Mutations in a Minibinder Against a Rickettsiales Oxidoreductase

A helical phenylalanine, flanked by a glycine and a second aromatic ring and surrounded by basic side chains, marked the site studied on an oxidoreductase from unclassified Rickettsiales. All structures were predicted, and every change in binding was a computer model's assessment of them rather than a measurement.

Target sequence: MLCMIIINKDSSEDKFVQIHNISEIKENNSIFFDLDFWKNNKKDLIKKDCDLGIKISSDEPINEIVENLEIFKLINFNFISFKDGRPFSYARKIRENLKYENKIRASGDILPDQYIFLLRCGFDSFEIKKNQIKTWENILKNNLESYYQFTESNT

Starting minibinder, 91 residues: GRLEVMIFPDVDTGLPIVDVDSSDGKTIFNAYSDPDRQESTIKALEKVIELLKKNGASEKDIKEVEEVLEKTKKGEFSKDSALLISLQDIN

Folding the sequences together gives this model.
């Protein structure tokens, strides 16, 4: 029964809450949902006065994201396996080719050793196990100066 | 010094994307921008193998990249796998 926490690169507190039904919107100003929920509720969701995010598993198609990029304030890529490379490719594409500037989150089967590589592909938000916070922070601290310069030059 | 190598699939072409970052500033090109992508990818992978051998990478890491190289030559691509290799304290 692992407790999960969100780490944002900009150190901001995360407000996004996953919903599974429309009634949950009334209590939340920032929500995210999976692909099937979006497809079934798209018309109602775009009318709501709240920030919208989408969660996509690495084996799901990204065309809904690409076609609606301006709508989402969060794109949450869920890694089916830590060996899965597709989210790295997708994140780089939407950052570099499509110029997406909002949050890109890594979740699911991710490892602390991947952190610096995720950052290089444009991920800036991370759903991690709470007991791994110090591990993730130490990795960033140990690489901060070098990585920080590369990240800023990669605009 | 350090050497960081990422190899992951190009979702549009299936060819490996090869991304190298090092403390001396060298970058091996990313194949997706080259019109002759298969040949460019092969050259990039050969260069990565050379760099890994020169800098004392493990036999396992070198073998995994060699496997990607052989598949790329045959037109057989891993559609979902990534290789992430980090070498620290190199000259």
């Amino acid at each position: 029964m692992l407790c999960m926490i969100i780490i944002n690169k900009d150190s901001s507190e995360d407000k996004f809450v996953q919903i599974h039904n429309i009634s949950e919107i009334k209590e939340n100003n920032s929500i995210f949902f999976d692909l099937d929920f979006w497809k079934n509720n798209k018309k109602d969701l775009i009318k709501k006065d709240c920030d919208l995010g989408i969660k996509i598993s690495s084996d799901e198609p990204i065309n809904e994201i690409v076609e609606n990029l301006e709508i989402f304030k969060l794109i949450n890529f869920n890694f089916i396996s830590f060996k899965d490379g597709r989210p790295f490719s997708y994140a780089r594409k939407i950052r570099e080719n499509l110029k997406y500037e909002n949050k890109i989150r890594a979740s699911g089967d991710i490892l602390p050793d991947q952190y610096i590589f995720l950052l290089r592909c444009g991920f800036d938000s991370f759903e991690i196990k709470k007991n791994q916070i110090k591990t993730w922070e130490n990795i960033l601290k140990n690489n901060l100066e070098s990585y920080y310069q590369f990240t800023e030059s990669n605009t | 010094g350090r050497l960081e190598v990422m190899i992951f699939p190009d979702v549009d072409t299936g060819l490996p994307i090869v991304d190298v970052d090092s403390s001396d500033g060298k970058t091996i090109f990313n194949a997706y921008s080259d019109p002759d992508r298969q040949e460019s990818t092969i050259k990039a992978l050969e260069k990565v193998i050379e760099l890994l051998k020169k800098n004392g990478a493990s036999e396992k890491d070198i073998k995994e990249v060699e496997e990607v190289l052989e598949k790329t030559k045959k037109g057989e691509f891993s559609k979902d796998s990534a290789l992430l290799i980090s070498l620290q304290d190199i000259n």

Initially, the binder's Met6, Phe8 and Leu84 covered that phenylalanine, target Phe88. Binder Glu4, Asp12 and Asp19 formed salt bridges with the basic rim, while binder Asp80 and Ala82 hydrogen-bonded, backbone to backbone, with target Gly85 and Lys83. Each trial was built on and compared with the best design so far, the incumbent.

Trial 1 put methionine in place of the binder's Ile17, which grazed target Ser89, and phenylalanine in place of Leu84, which lay against target Phe88, Gln114 and Phe117. The variant came out behind in the prediction. Met17 remained peripheral, Phe84 lacked the Gln114 contact, and binder Ala82 parted from Phe88, suggesting that the larger ring fitted poorly.

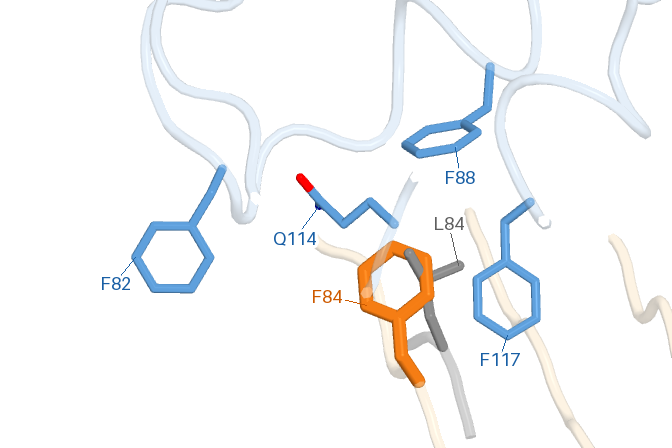
Phenylalanine in place of Leu84 near target Phe88, Gln114 and Phe117, with the old side chain gray, the new one orange and the target blue. Throughout, dashed lines are the polar contacts of just the one model drawn; the text counts only contacts that most of the models share.

Trial 2 introduced phenylalanine in place of Tyr32 and glutamate in place of Asp36, binder loop residues without lasting target contacts. The calculation favored the pair, which entered the incumbent. Phe32 settled against target Arg92, while Glu36 stayed free. As the binder shifted, its Asp19 lost the Arg92 salt bridge and its Glu4 approached the like-charged target Asp113. An aromatic ring lying against arginine could explain the gain, although neither mutation was tested alone.

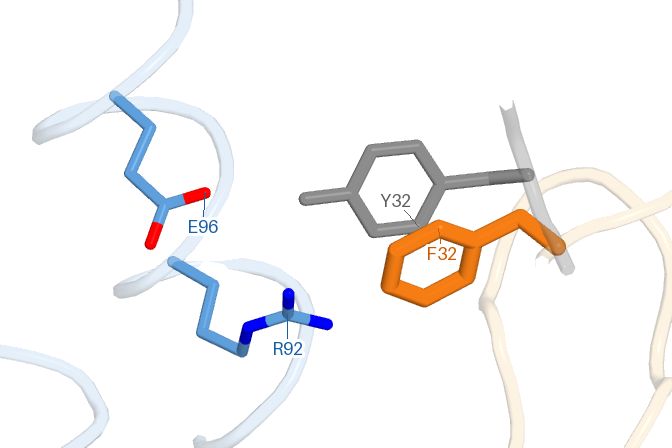
Phenylalanine in place of Tyr32, with target Arg92 and Glu96.

In trial 3, the binder received lysine in place of Asp12, the partner of target Lys93, and leucine in place of Phe32, which rested on target Arg92. The result was far inferior by the score. Neither new residue held a target contact, and the binder moved. Reversing a charge beside Lys93 was a plausible cause, possibly compounded by losing the ring.

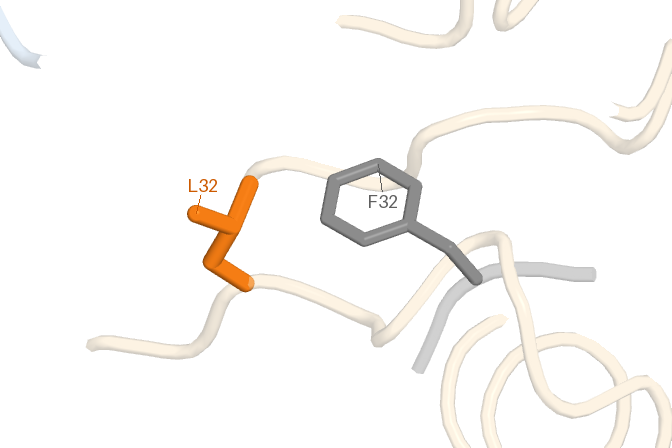
Leucine in place of Phe32, with the old binder overlaid on the new pose and no target residue near enough to draw.

Trial 4 tested lysine in place of the binder's Arg2, which had no stable partner, and isoleucine in place of Phe32, the neighbor of target Arg92. These mutations were predicted to be harmless but offered no clear gain, so the incumbent stood. Ile32 met target Tyr147 and formed a backbone hydrogen bond with Tyr148, perhaps compensating for the lost arginine contact.

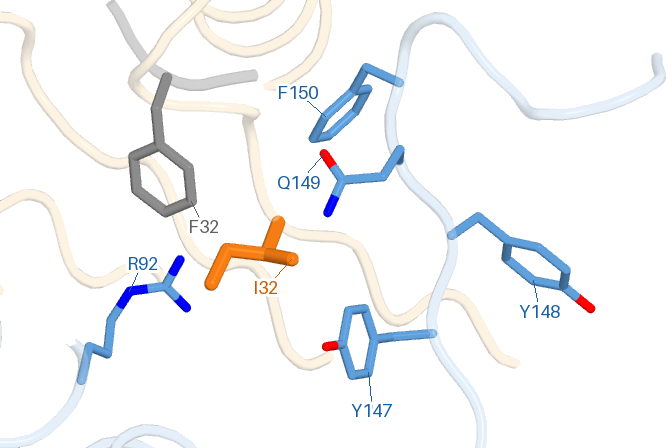
Isoleucine in place of Phe32 near target Arg92, Tyr147 and Tyr148, with the old binder overlaid on the new pose.

Trial 5 combined leucine in place of Phe8 with tyrosine in place of Val20. The binder's Phe8 had spanned target Gly85, Phe88, Ser89, Arg92 and Cys121, and its Val20 backbone had hydrogen-bonded to target Arg120. The calculation disfavored the variant. In a shifted pose, Leu8 reached only Phe88 and Tyr20 merely brushed Arg120. Leucine probably covered too little of this surface, though the missing hydrogen bond may also have mattered.

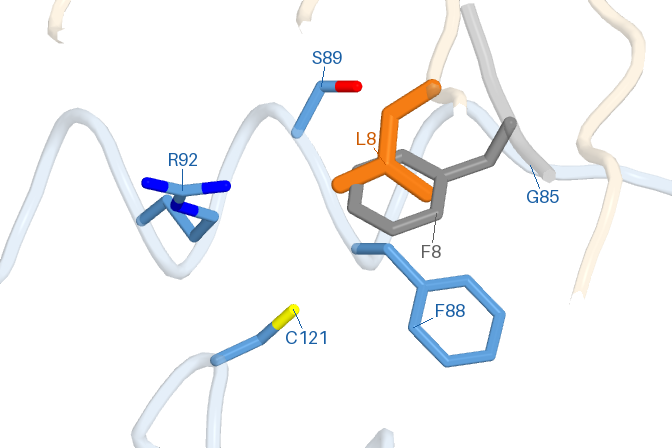
Leucine in place of Phe8, with target Gly85, Phe88, Ser89, Arg92 and Cys121.

Trial 6 put serine in place of Asp80 and arginine in place of Ala82, the binder residues bonded to the backbone of target Gly85 and Lys83; Asp80 also leaned on target Arg86. The design was inferior by the score. Those contacts survived, and Arg82 added a hydrogen bond to the backbone of target Phe82, so the contacts did not explain the loss. A more positive loop may have been unwelcome beside Lys83 and Arg86.

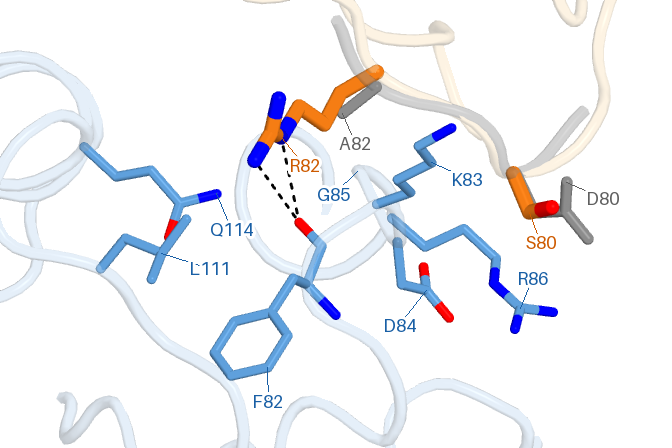
Arginine in place of Ala82 and serine in place of Asp80, with target Phe82, Lys83, Gly85 and Arg86.

Trial 7 paired leucine in place of Phe8, the binder's ring over target Phe88 and Ser89, with alanine in place of Asp19, which touched target Phe117 and bridged to Arg120. This combination came out behind in the prediction. The binder shifted, Leu8 met target Lys83, Gly85 and Phe88, and Ala19 kept only Phe117. Losing either the broad ring or the salt bridge could have been responsible.

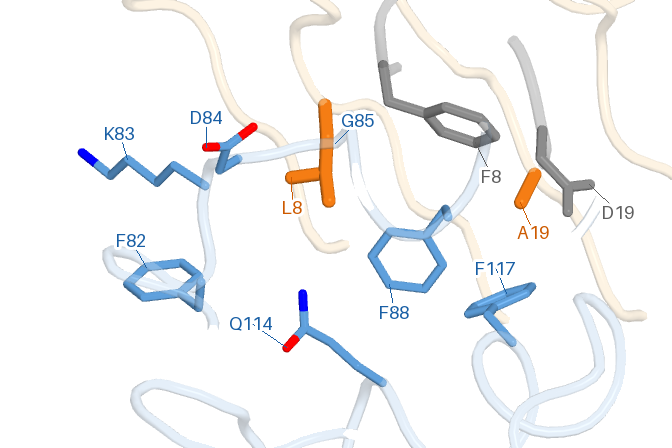
Leucine in place of Phe8 and alanine in place of Asp19, with target Lys83, Gly85, Phe88 and Phe117.

In trial 8, the binder carried valine in place of Ile17, which skimmed target Ser89 and Arg92, and tyrosine in place of Asp19, the partner of target Arg120. The mutations were predicted to be very harmful. Val17 contacted Arg92 and Tyr19 lay against target Phe117, Arg120 and Cys121, but the salt bridge vanished and binder Phe8 and Pro9 left target Gly85. The bulky tyrosine may have both sacrificed charge pairing and displaced the neighboring strand.

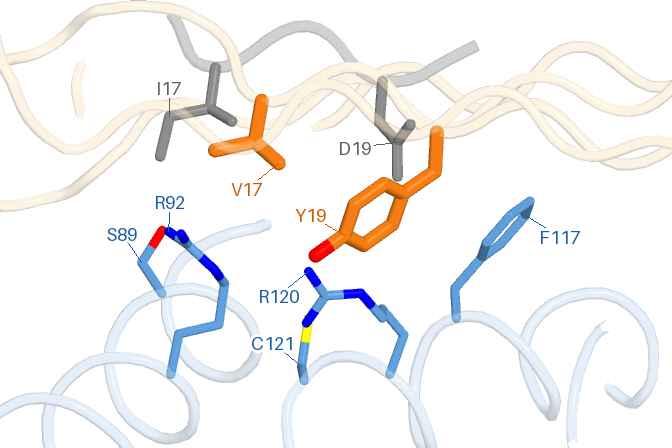
Tyrosine in place of Asp19 and valine in place of Ile17, with target Arg92, Phe117, Arg120 and Cys121.

Trial 9 introduced aspartate in place of the binder's Glu4, which sat on target Phe117 near Asp113, and asparagine in place of Asp12, which bridged to target Lys93. The calculation strongly disfavored the result. Asp4 gained a salt bridge with target Arg120, but Asn12 scarcely reached Lys93, and binder Met6 left target Phe88 as the pose changed. Together with trial 3, this suggested that the negative charge at position 12 mattered, although neither trial isolated it.

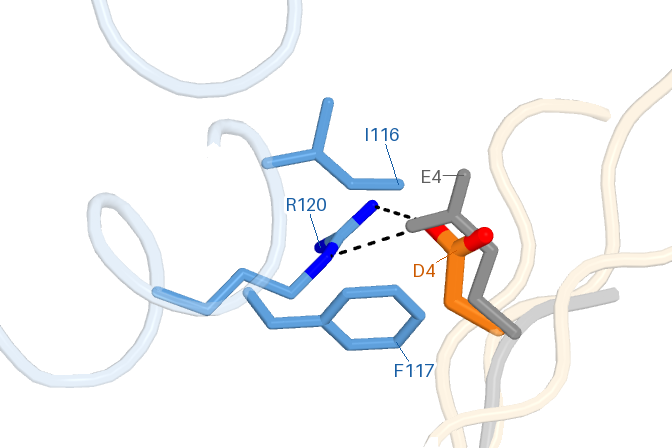
Aspartate in place of Glu4 near target Ile116, Phe117 and Arg120, with the old binder overlaid on the new pose.

Trial 10 put proline in place of the binder's Ser81, which lightly touched target Lys83 and Gly85, and valine in place of Ala82, the backbone partner of Lys83. The variant fell far behind in the prediction. Val82 kept that bond and reached target Phe88, but the binder moved and its Pro9 lost a hydrogen bond to target Ser89. Proline and branched valine both restrict the backbone and may have distorted the loop.

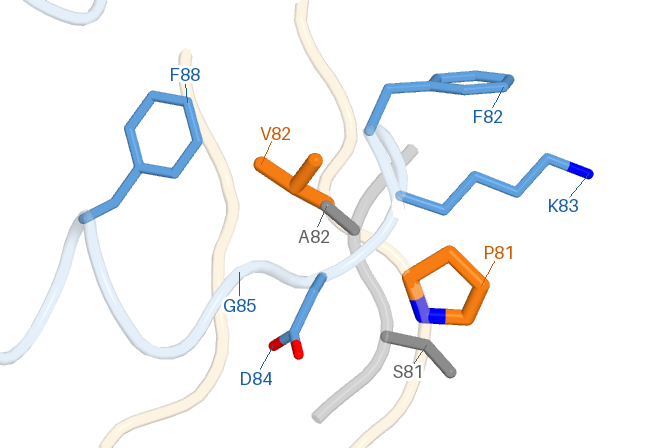
Valine in place of Ala82 and proline in place of Ser81, with target Lys83, Gly85 and Phe88.

Trial 11 tested leucine in place of Pro9 and isoleucine in place of Val11. Both binder residues had hydrogen-bonded through their backbones to target Ser89, with Pro9 resting on Gly85 and Val11 on Arg86, Ser89 and Tyr90. The pair was predicted to be harmful. Leu9 only grazed Ser89, and Ile11 lost Arg86. Compact side chains seemed better suited to this close approach to the helix.

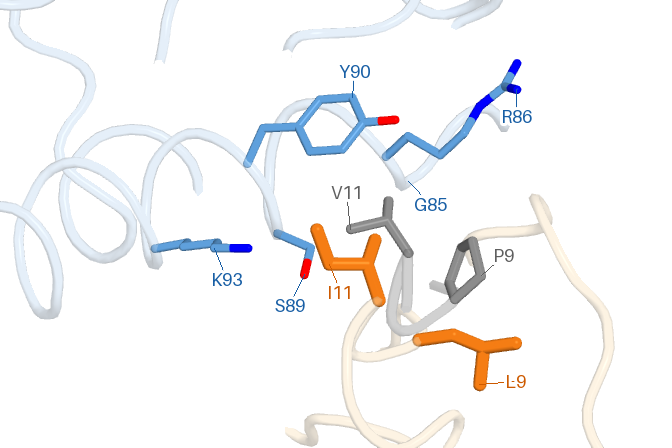
Isoleucine in place of Val11 and leucine in place of Pro9, with target Gly85, Arg86, Ser89 and Tyr90.

Trial 12 combined serine in place of the binder's Glu4, on target Phe117 and near Asp113, with tyrosine in place of Phe8, over target Phe88 and its neighbors. The design was superior by the score and became the incumbent. Ser4 retained Phe117 without facing Asp113 with a like charge, and Tyr8 preserved all the old ring's contacts. Relief of repulsion with aromatic packing intact was a reasonable explanation, but the two contributions could not be separated.

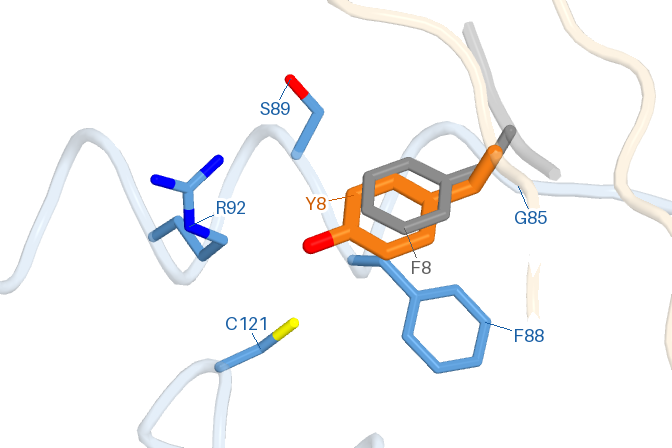
Tyrosine in place of Phe8, with target Gly85, Phe88, Ser89, Arg92 and Cys121.

Trial 13 introduced threonine in place of Ser33 and lysine in place of Pro35, binder loop residues with no persistent target contact. The calculation disfavored them. Neither replacement engaged the target, leaving the result unexplained by contacts; removing proline may have loosened the loop bearing Phe32.

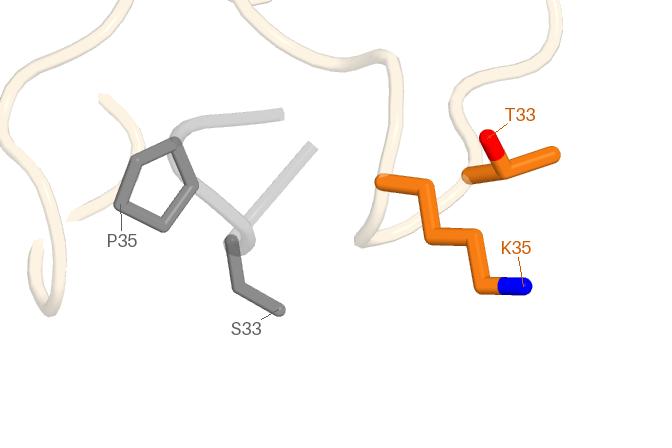
Threonine in place of Ser33 and lysine in place of Pro35, with the old binder overlaid on the new pose and no target residue near enough to draw.

In trial 14, the binder received serine in place of Asp80, which contacted target Gly85 and Arg86, and glutamate in place of Ala82, which contacted target Lys83. It came out behind in the prediction. The backbone bonds persisted, and Glu82 reached target Phe88 and hydrogen-bonded to Gln114, but Ser80 lost Arg86. As in trial 6, the cost could have come from removing the aspartate or from enlarging residue 82.

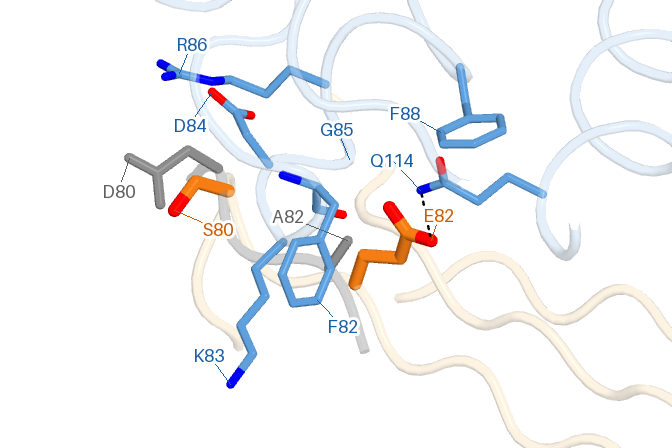
Glutamate in place of Ala82 and serine in place of Asp80, with target Lys83, Arg86, Phe88 and Gln114.

Trial 15 put glutamate in place of the binder's Ile28, which lacked a regular target contact, and threonine in place of Ser86, which hydrogen-bonded to target Asp113. The variant was about level by the score, and the incumbent was retained. Thr86 kept the hydrogen bond, and Glu28 formed a salt bridge with target Arg120, perhaps adding little because binder Asp19 and Asp21 already paired with that arginine.

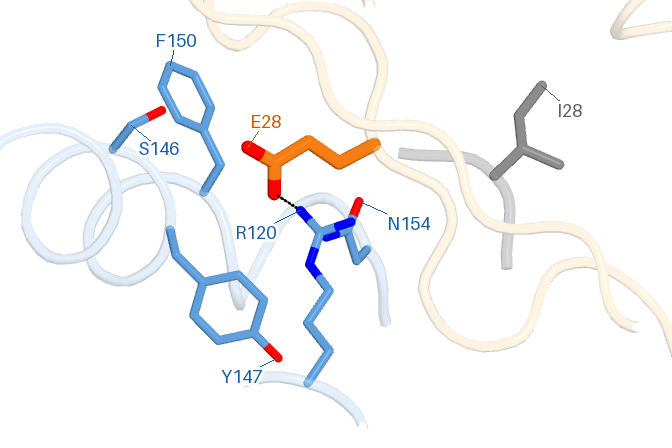
Glutamate in place of Ile28 near target Arg120, Tyr147 and Phe150, with the old binder overlaid on the new pose.

The best design overall was that of trial 12, carrying Ser4, Tyr8, Phe32 and Glu36. It came out far ahead of the starting design in the prediction, and its interface was modelled with confidence.

Final sequence: GRLSVMIYPDVDTGLPIVDVDSSDGKTIFNAFSDPERQESTIKALEKVIELLKKNGASEKDIKEVEEVLEKTKKGEFSKDSALLISLQDIN

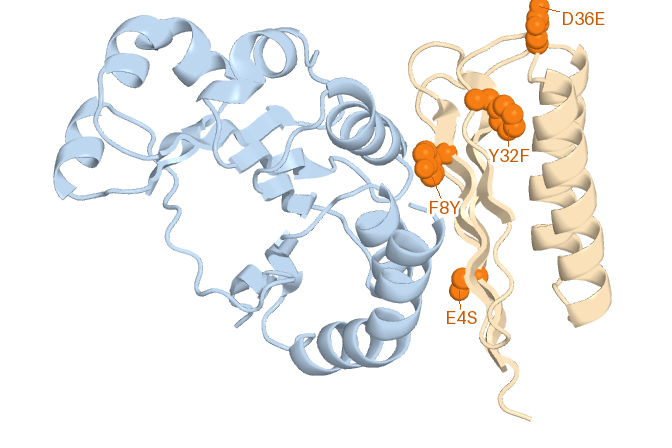
The final complex, with the target pale blue, the binder pale orange and side chains that differ from the start as orange spheres.

The predictions favored a binder that covered target Phe88 and Phe117 with an aromatic residue at position 8, supported by Met6 and Leu84. Along the basic rim they favored acidic side chains, notably Asp12 opposite target Lys93 and Asp19 opposite target Arg120, whereas the best design had a small, neutral residue at position 4, near target Asp113. Binder position 32 accepted phenylalanine or isoleucine, and position 86 serine or threonine. Compact Pro9 and Val11 and the original Asp80, Ser81 and Ala82 loop were preferred where the binder's backbone met the target. As far as paired mutations could show, the calculation argued against removing the acids at 12 and 19, exchanging the ring at 8 for leucine, or adding bulk at 9, 82 and 84, even when new contacts appeared.